Designing a minibinder against a bacterial effector-binding domain

The surface at issue belongs to an effector-binding domain-containing protein from Pseudomonadota. It spans helices, strands and connecting loops, with aromatic and aliphatic side chains set among polar and charged ones. Every structure and binding effect described here is predicted by computer, and none has been measured.

The target sequence: MDIKTTDPLTVLSAERRITLGEVATASAELCPAIEQEAQQHGMAISGPWIFVSHGLPQDACTAFRIEFCLPVSASGPYQGDFTLKTLAPMLCAAKQHIGPLRTLFSEGYGPLLQAITDAGHDFSGESREVYRRWHGPDAADNQIEIQFGLQR

The starting binder, 65 residues long: ETRRAVLELDDGAWTLEIVMTRDDDDDDWDVTFTLTRNSDDDDSWPPAFAAFALLAIYYLYNLRR

Predicted complex (target, then binder):
């Protein structure tokens, strides 16, 4: 577990209010569209995908806010279908998960949340997944950084 | 004692099973997570799991008390 404050980032982003069951369809639609928009506007992609979740849904049928954020090197005004903004710093507890998705919970989320609880921190309600390396769900070399926002 | 939760993720493409066990004399829970893929879709984009993870683990940690 690493306690840190994330750096601010310029991102081209889309926000949706959707259920947990809708997230995969939304990402498959939005992520390619955001990349295409960045390329069409001459924005260099400067970092990995960041998926930001706000709030904790009460169940799989309750909508929550999620942002699909692509870090970009951009200057000047943007007019288009998405939002160019600064993703704010977040005080968080972080853990790197290196491995396939099937171990994400047992080796990633579980140990991290246990460490946060044992240290007595309170959650802010914001969390992020940073896809530093993604080669499909079975790839042993995926690298996903899990970040849970903490109360000050 | 054994407590179990099963969550369907990504419209049934994944199942997360969470099993908590403890001995009668032990206050500590052993927690096991099993994430199973039920669909072999060729989707190249990662599914976001953070909100499911928060819900599932928050629920289980409340059960540990």
């Amino acid at each position: 577990m690493d306690i840190k404050t994330t750096d601010p980032l310029t991102v081209l982003s889309a926000e949706r209010r959707i259920t947990l069951g809708e997230v995969a369809t939304a990402s498959a639609e939005l992520c390619p569209a955001i990349e295409q928009e960045a390329q069409q506007h001459g924005m260099a992609i400067s970092g990995p995908w960041i998926f930001v979740s706000h709030g904790l849904p009460q169940d799989a049928c309750t909508a929550f806010r999620i942002e699909f954020c692509l870090p970009v090197s951009a200057s000047g005004p943007y007019q288009g279908d998405f939002t160019l903004k600064t993703l704010a710093p977040m005080l968080c507890a972080a853990k790197q998960h290196i491995g396939p998705l099937r171990t994400l919970f047992s080796e990633g989320y579980g140990p991290l949340l246990q460490a946060i609880t044992d240290a007595g921190h309170d959650f802010s309600g914001e969390s992020r997944e940073v896809y530093r390396r993604w080669h499909g769900p079975d790839a042993a070399d995926n690298q996903i950084e899990i970040q849970f926002g903490l109360q000050r | 004692e054994t407590r179990r939760a099963v969550l369907e993720l990504d419209d049934g493409a994944w199942t997360l099973e969470i099993v908590m066990t403890r001995d009668d004399d032990d206050d500590d829970w052993d927690v096991t997570f099993t994430l199973t893929r039920n669909s072999d879709d060729d989707d190249s984009w990662p599914p976001a799991f953070a909100a499911f993870a928060l819900l599932a683990i928050y629920y289980l940690y409340n059960l540990r008390r």

The starting binder has no reliably predicted position on the target. Each mutant is made from the running best and compared with it, and substitutions always name binder residues.

1. What happens with Ala48Gly + Ile57Met + Arg65Tyr? The predicted effect is negative. Glycine loosens a loop, methionine puts a more flexible chain in the helix, and tyrosine removes a terminal charge. Neither design docks convincingly, so contacts cannot explain the decline.

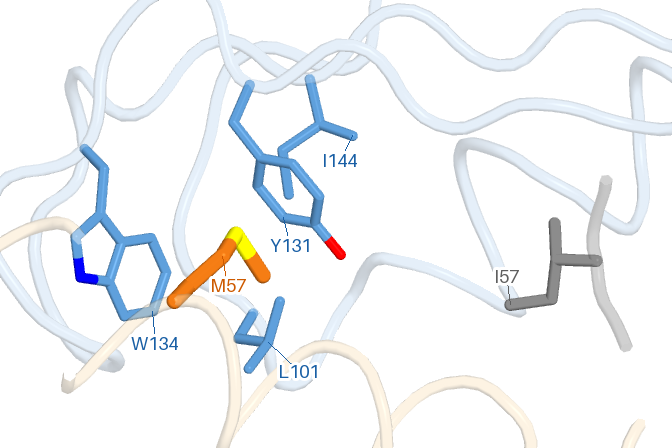
Ile57Met near target Leu101, Tyr131 and Trp134, with the old binder overlaid on the new pose; in close-ups the old side chain is gray, the new one orange and target residues blue. Each close-up shows one of several predicted models, with close polar atoms joined by dashes; a bond that most other predictions lack is treated as absent in the text.

2. How does Leu60Val fare on its own? It ranks about level with the start, which stays the running best. The helix residue becomes shorter and remains hydrophobic, and the binder's placement is still uncertain.

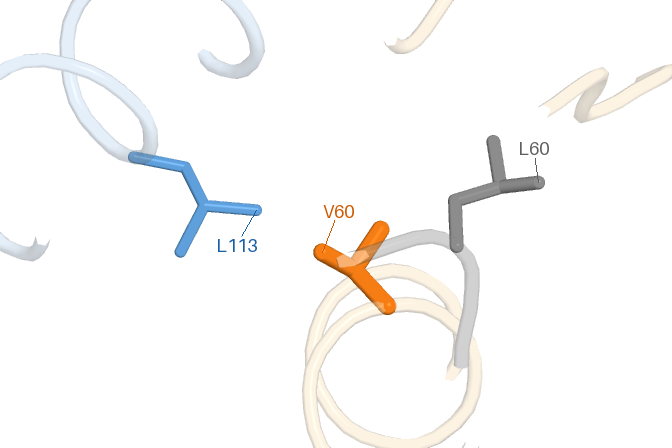
Leu60Val beside target Leu113.

3. What about Pro46Leu + Ala51Leu + Ile57Met? This combination is computed to be unfavorable. It removes a rigid loop proline and adds bulk to the helix, but without a dependable pose we cannot say which change matters.

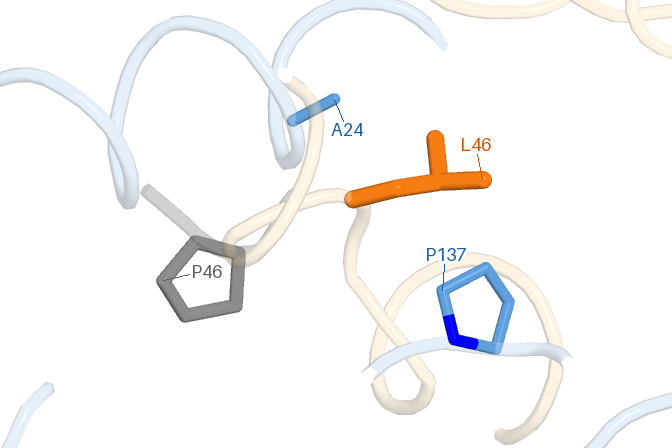
Pro46Leu near target Ala24 and Pro137, with the old binder overlaid on the new pose.

4. Where does Asp10Ala + Asp41Val + Ile57Glu land? It ranks lower. Two loop acids turn nonpolar while a nonpolar helix residue turns acidic, and again there is no trustworthy interface to interpret.

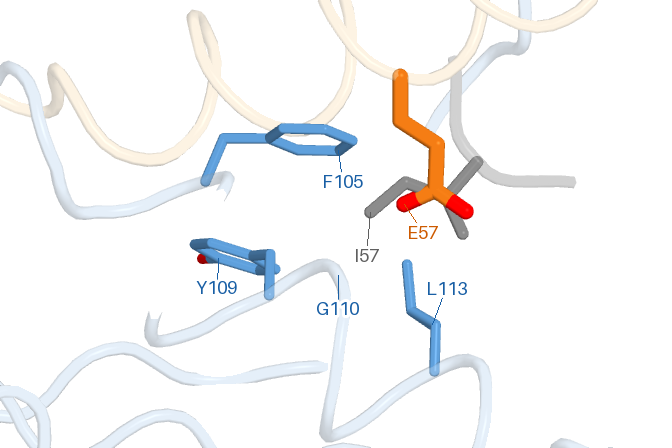
Ile57Glu near target Phe105, Tyr109, Gly110 and Leu113.

5. What comes of Trp45Tyr + Ala48Ser + Leu54Met? The predicted effect is roughly neutral, and the start is retained. Two loop positions gain hydroxyl groups and a helix leucine loses its branching, yet the binder still has no settled site.

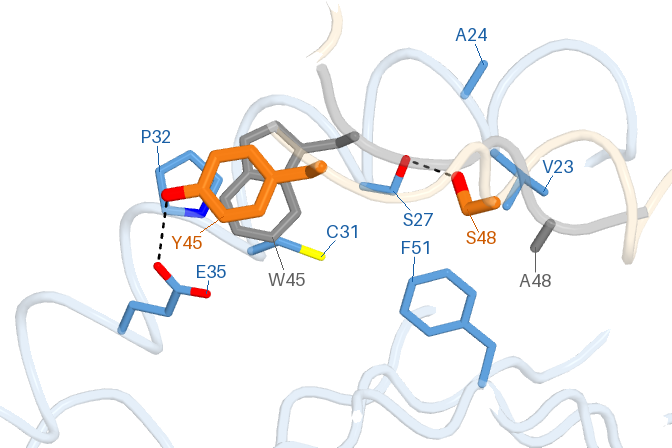
Trp45Tyr and Ala48Ser with target Val23, Ser27, Cys31, Pro32, Glu35 and Phe51.

6. And Asp23Glu + Asp43Tyr + Trp45Tyr? This mutant ranks higher and becomes the running best, with a credible pose at last. In the binder's loop, Tyr43 rests on target Pro137 and makes a backbone hydrogen bond to Trp134. Binder Tyr45 lies against target Cys31, Pro32 and Glu35 and hydrogen bonds to that glutamate, while Glu23 makes no lasting contact. Tyrosine plausibly suits these sites because its ring can cover a proline while its hydroxyl stays available for polar partners. Tyr45 gave no such pose in mutant 5, however, so the credit stays with the group.

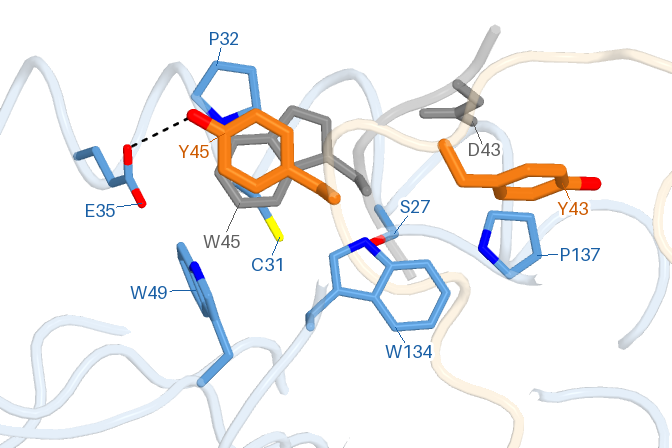
Trp45Tyr and Asp43Tyr with target Cys31, Pro32, Glu35, Trp134 and Pro137.

7. What does Phe33Tyr + Ala48Ser + Ile57Arg do? The predicted effect is strongly positive, and all three are carried forward. On a binder strand, Tyr33 keeps phenylalanine's contacts with target Phe105 and Gly110 and adds Ser106. Ser48 trades alanine's packing on target Phe51 for a hydrogen bond to Glu129. Arg57 gives up target Leu56 and Phe148, keeps Leu113 and Phe123, and hydrogen bonds to Thr117.

Elsewhere, binder Leu9, Pro47 and Ala51 gain contacts with target Leu20, Tyr131 and Pro57, respectively, while binder Asp10, Ala53 and Leu54 lose those with Ala24, Phe148 and Ser53. Polar tips on side chains that still fit may be the advantage, though no substitution is isolated.

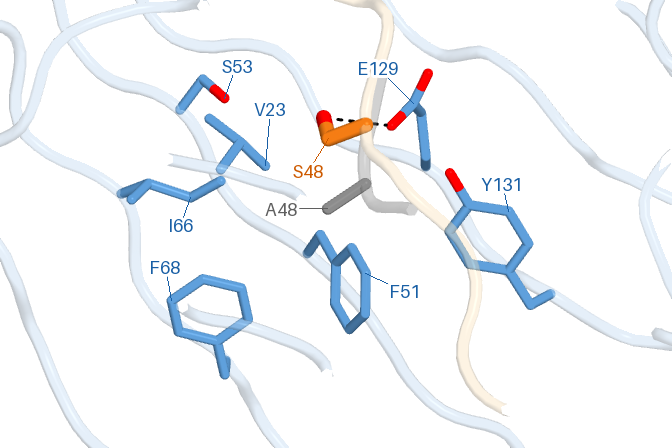
Ala48Ser among target Val23, Phe51, Ser53, Glu129 and Tyr131.

8. What is the effect of Leu16Phe? The mutant ranks far lower. Both side chains reach from a binder strand to target Phe105, so the ring wins no new partner. Binder Ala53 loses its contact with Phe105, and Pro47 its backbone hydrogen bond to target Tyr131. New packing appears against target Leu20, Phe51 and Leu101, but the larger ring probably pushes its neighbors out of a better arrangement.

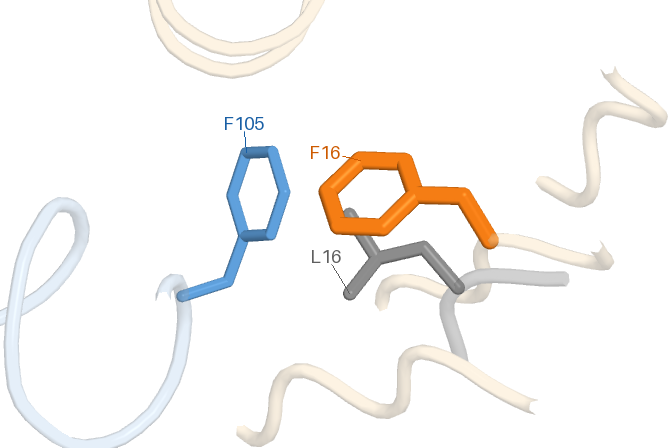
Leu16Phe against target Phe105.

9. How does Leu54Met do by itself? It is computed to be favorable and is kept. From the binder's helix, methionine retains leucine's contacts with target Leu56 and Phe148 and also reaches Phe123, while binder Tyr58 now meets target Gln58. A longer, flexible chain seems to fit this hydrophobic cluster better. The same substitution was part of neutral mutant 5, so its value may depend on the binder already being seated.

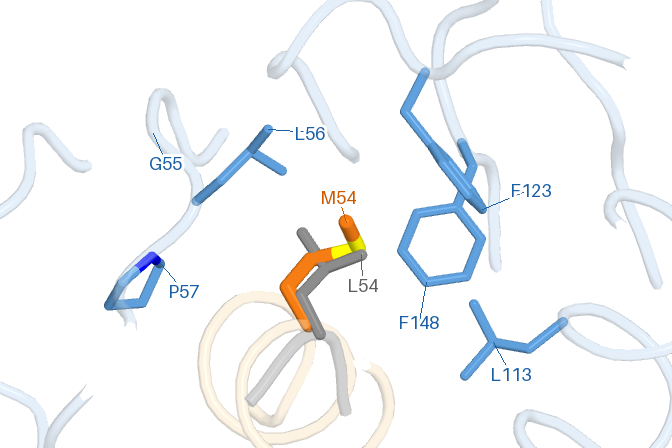
Leu54Met with target Leu56, Pro57, Leu113, Phe123 and Phe148.

10. What follows from Leu16Arg + Leu35Asp + Arg57Ile? The predicted effect is strongly negative, and the pose becomes unreliable. Binder Leu16 and Leu35 both covered target Phe105, with Leu35 also touching Arg102, and Arg57 lay on target Leu113 and Phe123. Placing two charges against an aromatic surface is the likely cost, since Ile57 was compatible with docking in mutant 6.

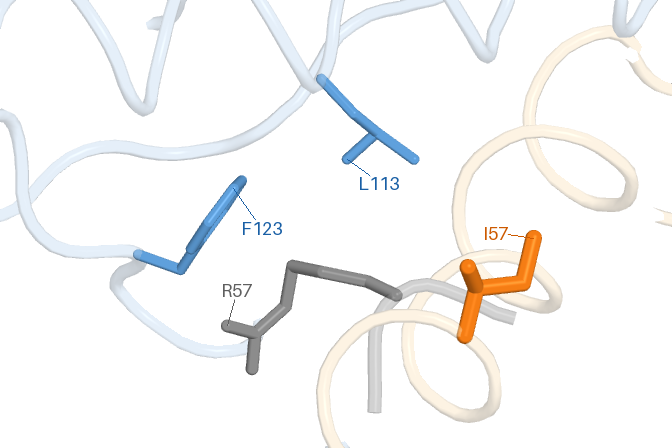
Arg57Ile near target Leu113 and Phe123, with the mutant overlaid on the earlier pose.

11. What should we expect of Tyr43Asp + Pro46Glu + Met54Pro? It ranks much lower, with no dependable placement. Binder Tyr43 had engaged target Trp134 and Pro137, and Met54 the cluster around Phe123. Binder Pro46 had nestled against target Phe51, Tyr131 and Trp134, with a backbone hydrogen bond to Ser27. Acids are poor replacements at such nonpolar contacts and proline tends to break a helix, so any of the three could be responsible.

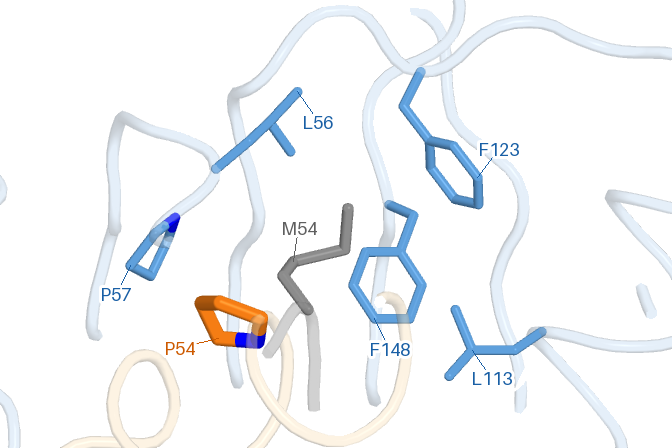
Met54Pro near target Leu56, Phe123 and Phe148, with the mutant overlaid on the earlier pose.

12. How about Leu16Phe + Leu35Met + Arg57Phe? The set is computed to be highly unfavorable. Phe16 still touches target Phe105, but Met35 lets go of it and keeps only Arg102. Phe57 holds target Leu113 and exchanges Phe123 for Thr117, and binder Tyr58 loses target Gln58. Leu16Phe was costly alone, so we cannot assign separate blame to the other two.

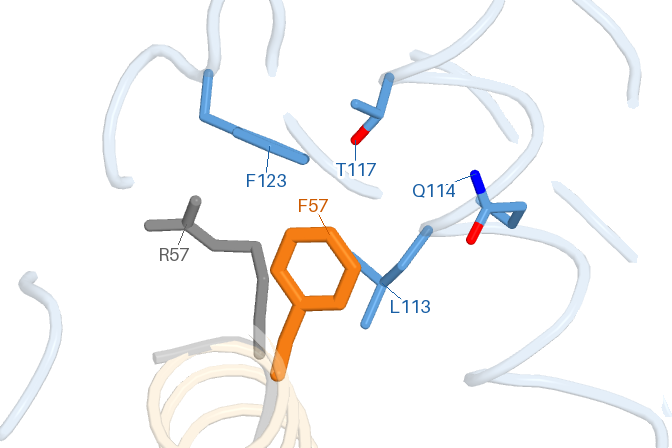
Arg57Phe with target Leu113, Gln114, Thr117 and Phe123.

13. What does Met20Leu + Ala50Asp + Tyr61Asp bring? The predicted effect is positive, making this the running best. Binder Ala50 touched only target Glu129, by packing and a backbone hydrogen bond. Asp50 keeps that bond, hydrogen bonds to target Ser53 and Ser127, adds a backbone bond to Tyr109, and packs against Tyr109 and Ser127. Binder position 20 has no stable target contact before or after, and Asp61 forfeits tyrosine's hydrogen bond to target Thr117. The serine hydroxyls may compensate for placing Asp50 near the like-charged Glu129, but its contribution is not tested alone.

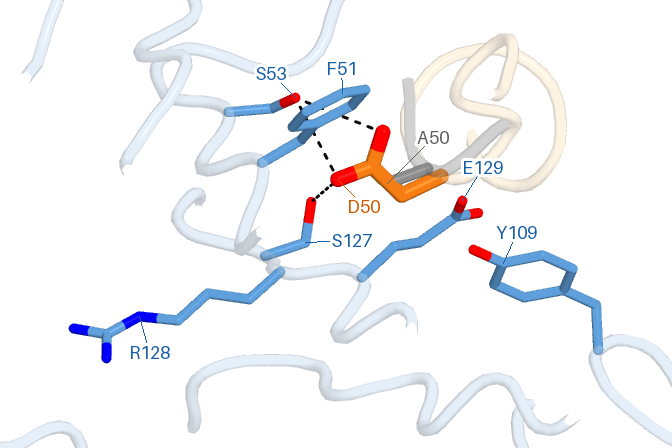
Ala50Asp with target Ser53, Tyr109, Ser127, Arg128 and Glu129.

14. What happens with Ser48Tyr? It ranks far lower. Serine in this binder loop now packs only on target Phe51, whereas tyrosine also reaches Val23, Ser53, Ile66 and Glu129 and hydrogen bonds to Ser53. Binder Asp50 gains a bond to the target's Arg128 backbone but loses the one to Ser53. Binder Pro46 loses its bond to target Ser27, and Leu9 its contact with target Leu20. The ring apparently makes its own contacts at its neighbors' expense.

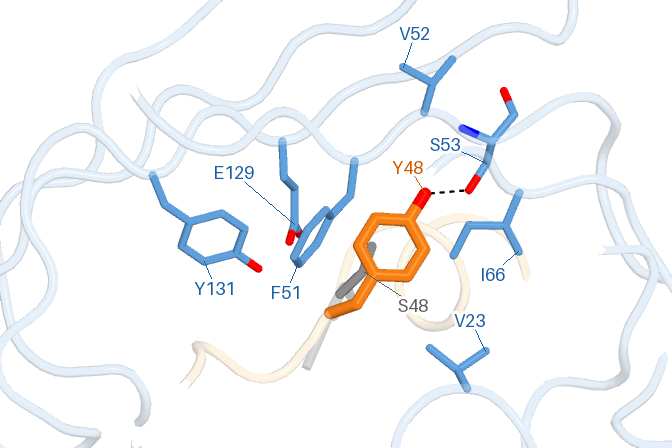
Ser48Tyr among target Val23, Phe51, Ser53, Ile66 and Glu129.

15. How does Tyr45Lys fare, given the nearby target Glu35? The change is computed to be unfavorable. Lysine forms no salt bridge and touches only target Cys31, abandoning tyrosine's packing on Pro32 and Glu35 and its hydrogen bond. Binder Pro46 also loses its bond to target Ser27, although Phe49 gains contact with target Tyr109. An opposite charge seems no substitute for a well-placed phenol ring.

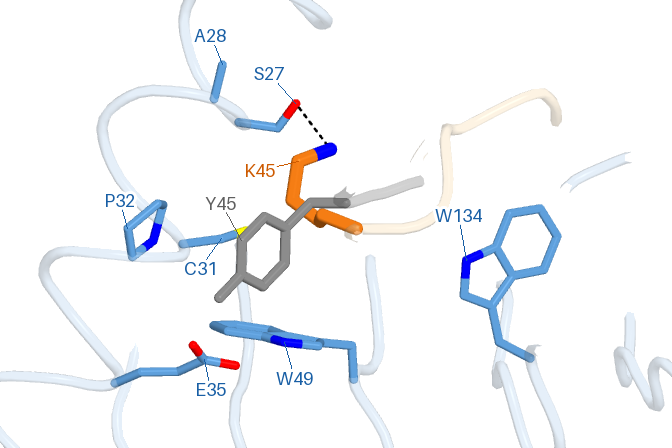
Tyr45Lys with target Ser27, Cys31, Pro32 and Glu35.

16. What comes of Asp10Glu + Leu35Ile + Arg37Lys? The mutant ranks lower. Binder position 10 still only grazes target Gly21 and Ala24, Ile35 keeps leucine's partners Arg102 and Phe105, and binder Tyr43 picks up Ala24. On the binder's strand, Lys37 stays against target Pro137 but lacks arginine's salt bridge to Asp138. That loss is a plausible cause, as arginine reaches farther, though the three changes are not separated.

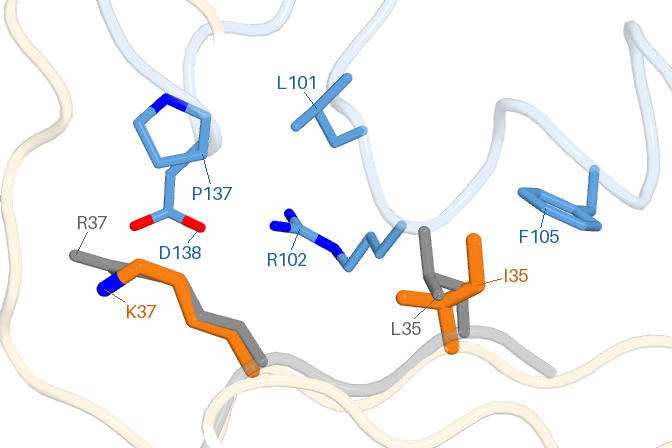
Leu35Ile and Arg37Lys with target Arg102, Phe105, Pro137 and Asp138.

17. And Asp10Ser + Tyr33Arg + Asp41Ser? The predicted effect is sharply negative, and no reliable pose remains. The binder's two loop aspartates had only brushed the target, at Gly21, Ala24 and Pro137, whereas Tyr33 covered target Phe105, Ser106 and Gly110. Replacing that flat ring with a flexible charged chain is the likeliest explanation, though it is not isolated.

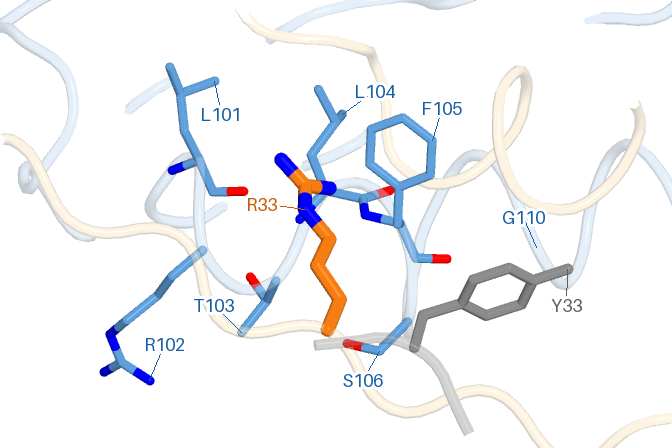
Tyr33Arg near target Arg102, Phe105, Ser106 and Gly110, with the mutant overlaid on the earlier pose.

The overall best is mutant 13, which ranks far higher than the start and has a confidently predicted interface. It carries Met20Leu + Asp23Glu + Phe33Tyr + Asp43Tyr + Trp45Tyr + Ala48Ser + Ala50Asp + Leu54Met + Ile57Arg + Tyr61Asp.

Its sequence: ETRRAVLELDDGAWTLEIVLTREDDDDDWDVTYTLTRNSDDDYSYPPSFDAFAMLARYYLDNLRR

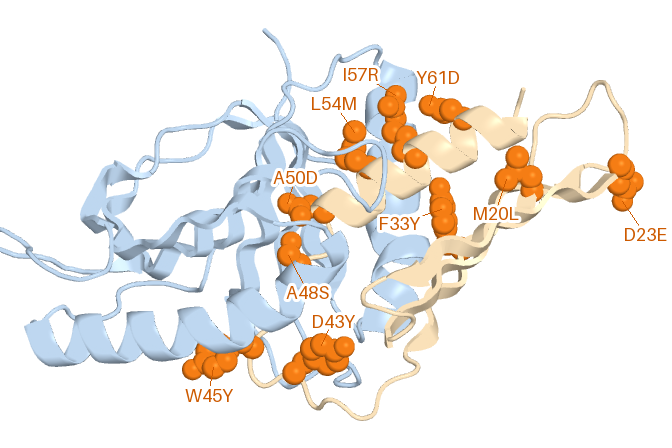
The whole final complex, with the target pale blue, the binder pale orange and side chains that differ from the start as orange spheres.

What, then, does this target want from a binder? The predictions favor close nonpolar cover for target Phe105, supplied by binder Leu16, Tyr33, Leu35, Phe49, Phe52 and Ala53. Target Leu20 is likewise covered by binder Leu9, Ala51, Phe52 and Leu55. From the binder's helix, a flexible Met54 suits target Leu56, Phe123 and Phe148, with the long chain of Arg57 lying on Leu113 and Phe123.

In the binder's loop, the predictions favor Tyr43 on target Pro137, Pro46 among the target's aromatic rings, a small residue at 48, and Tyr45 spanning target Pro32 and Glu35. The favored charges have specific partners: binder Asp50 meets target Ser53 and Ser127, and binder Arg37 meets target Asp138.

The clearest things to avoid, each predicted from a single substitution, are phenylalanine at binder position 16, tyrosine at 48 and lysine at 45. Combined substitutions also argue, less directly, against charges facing target Phe105, acids at binder positions 43 and 46, proline at 54 and lysine at 37.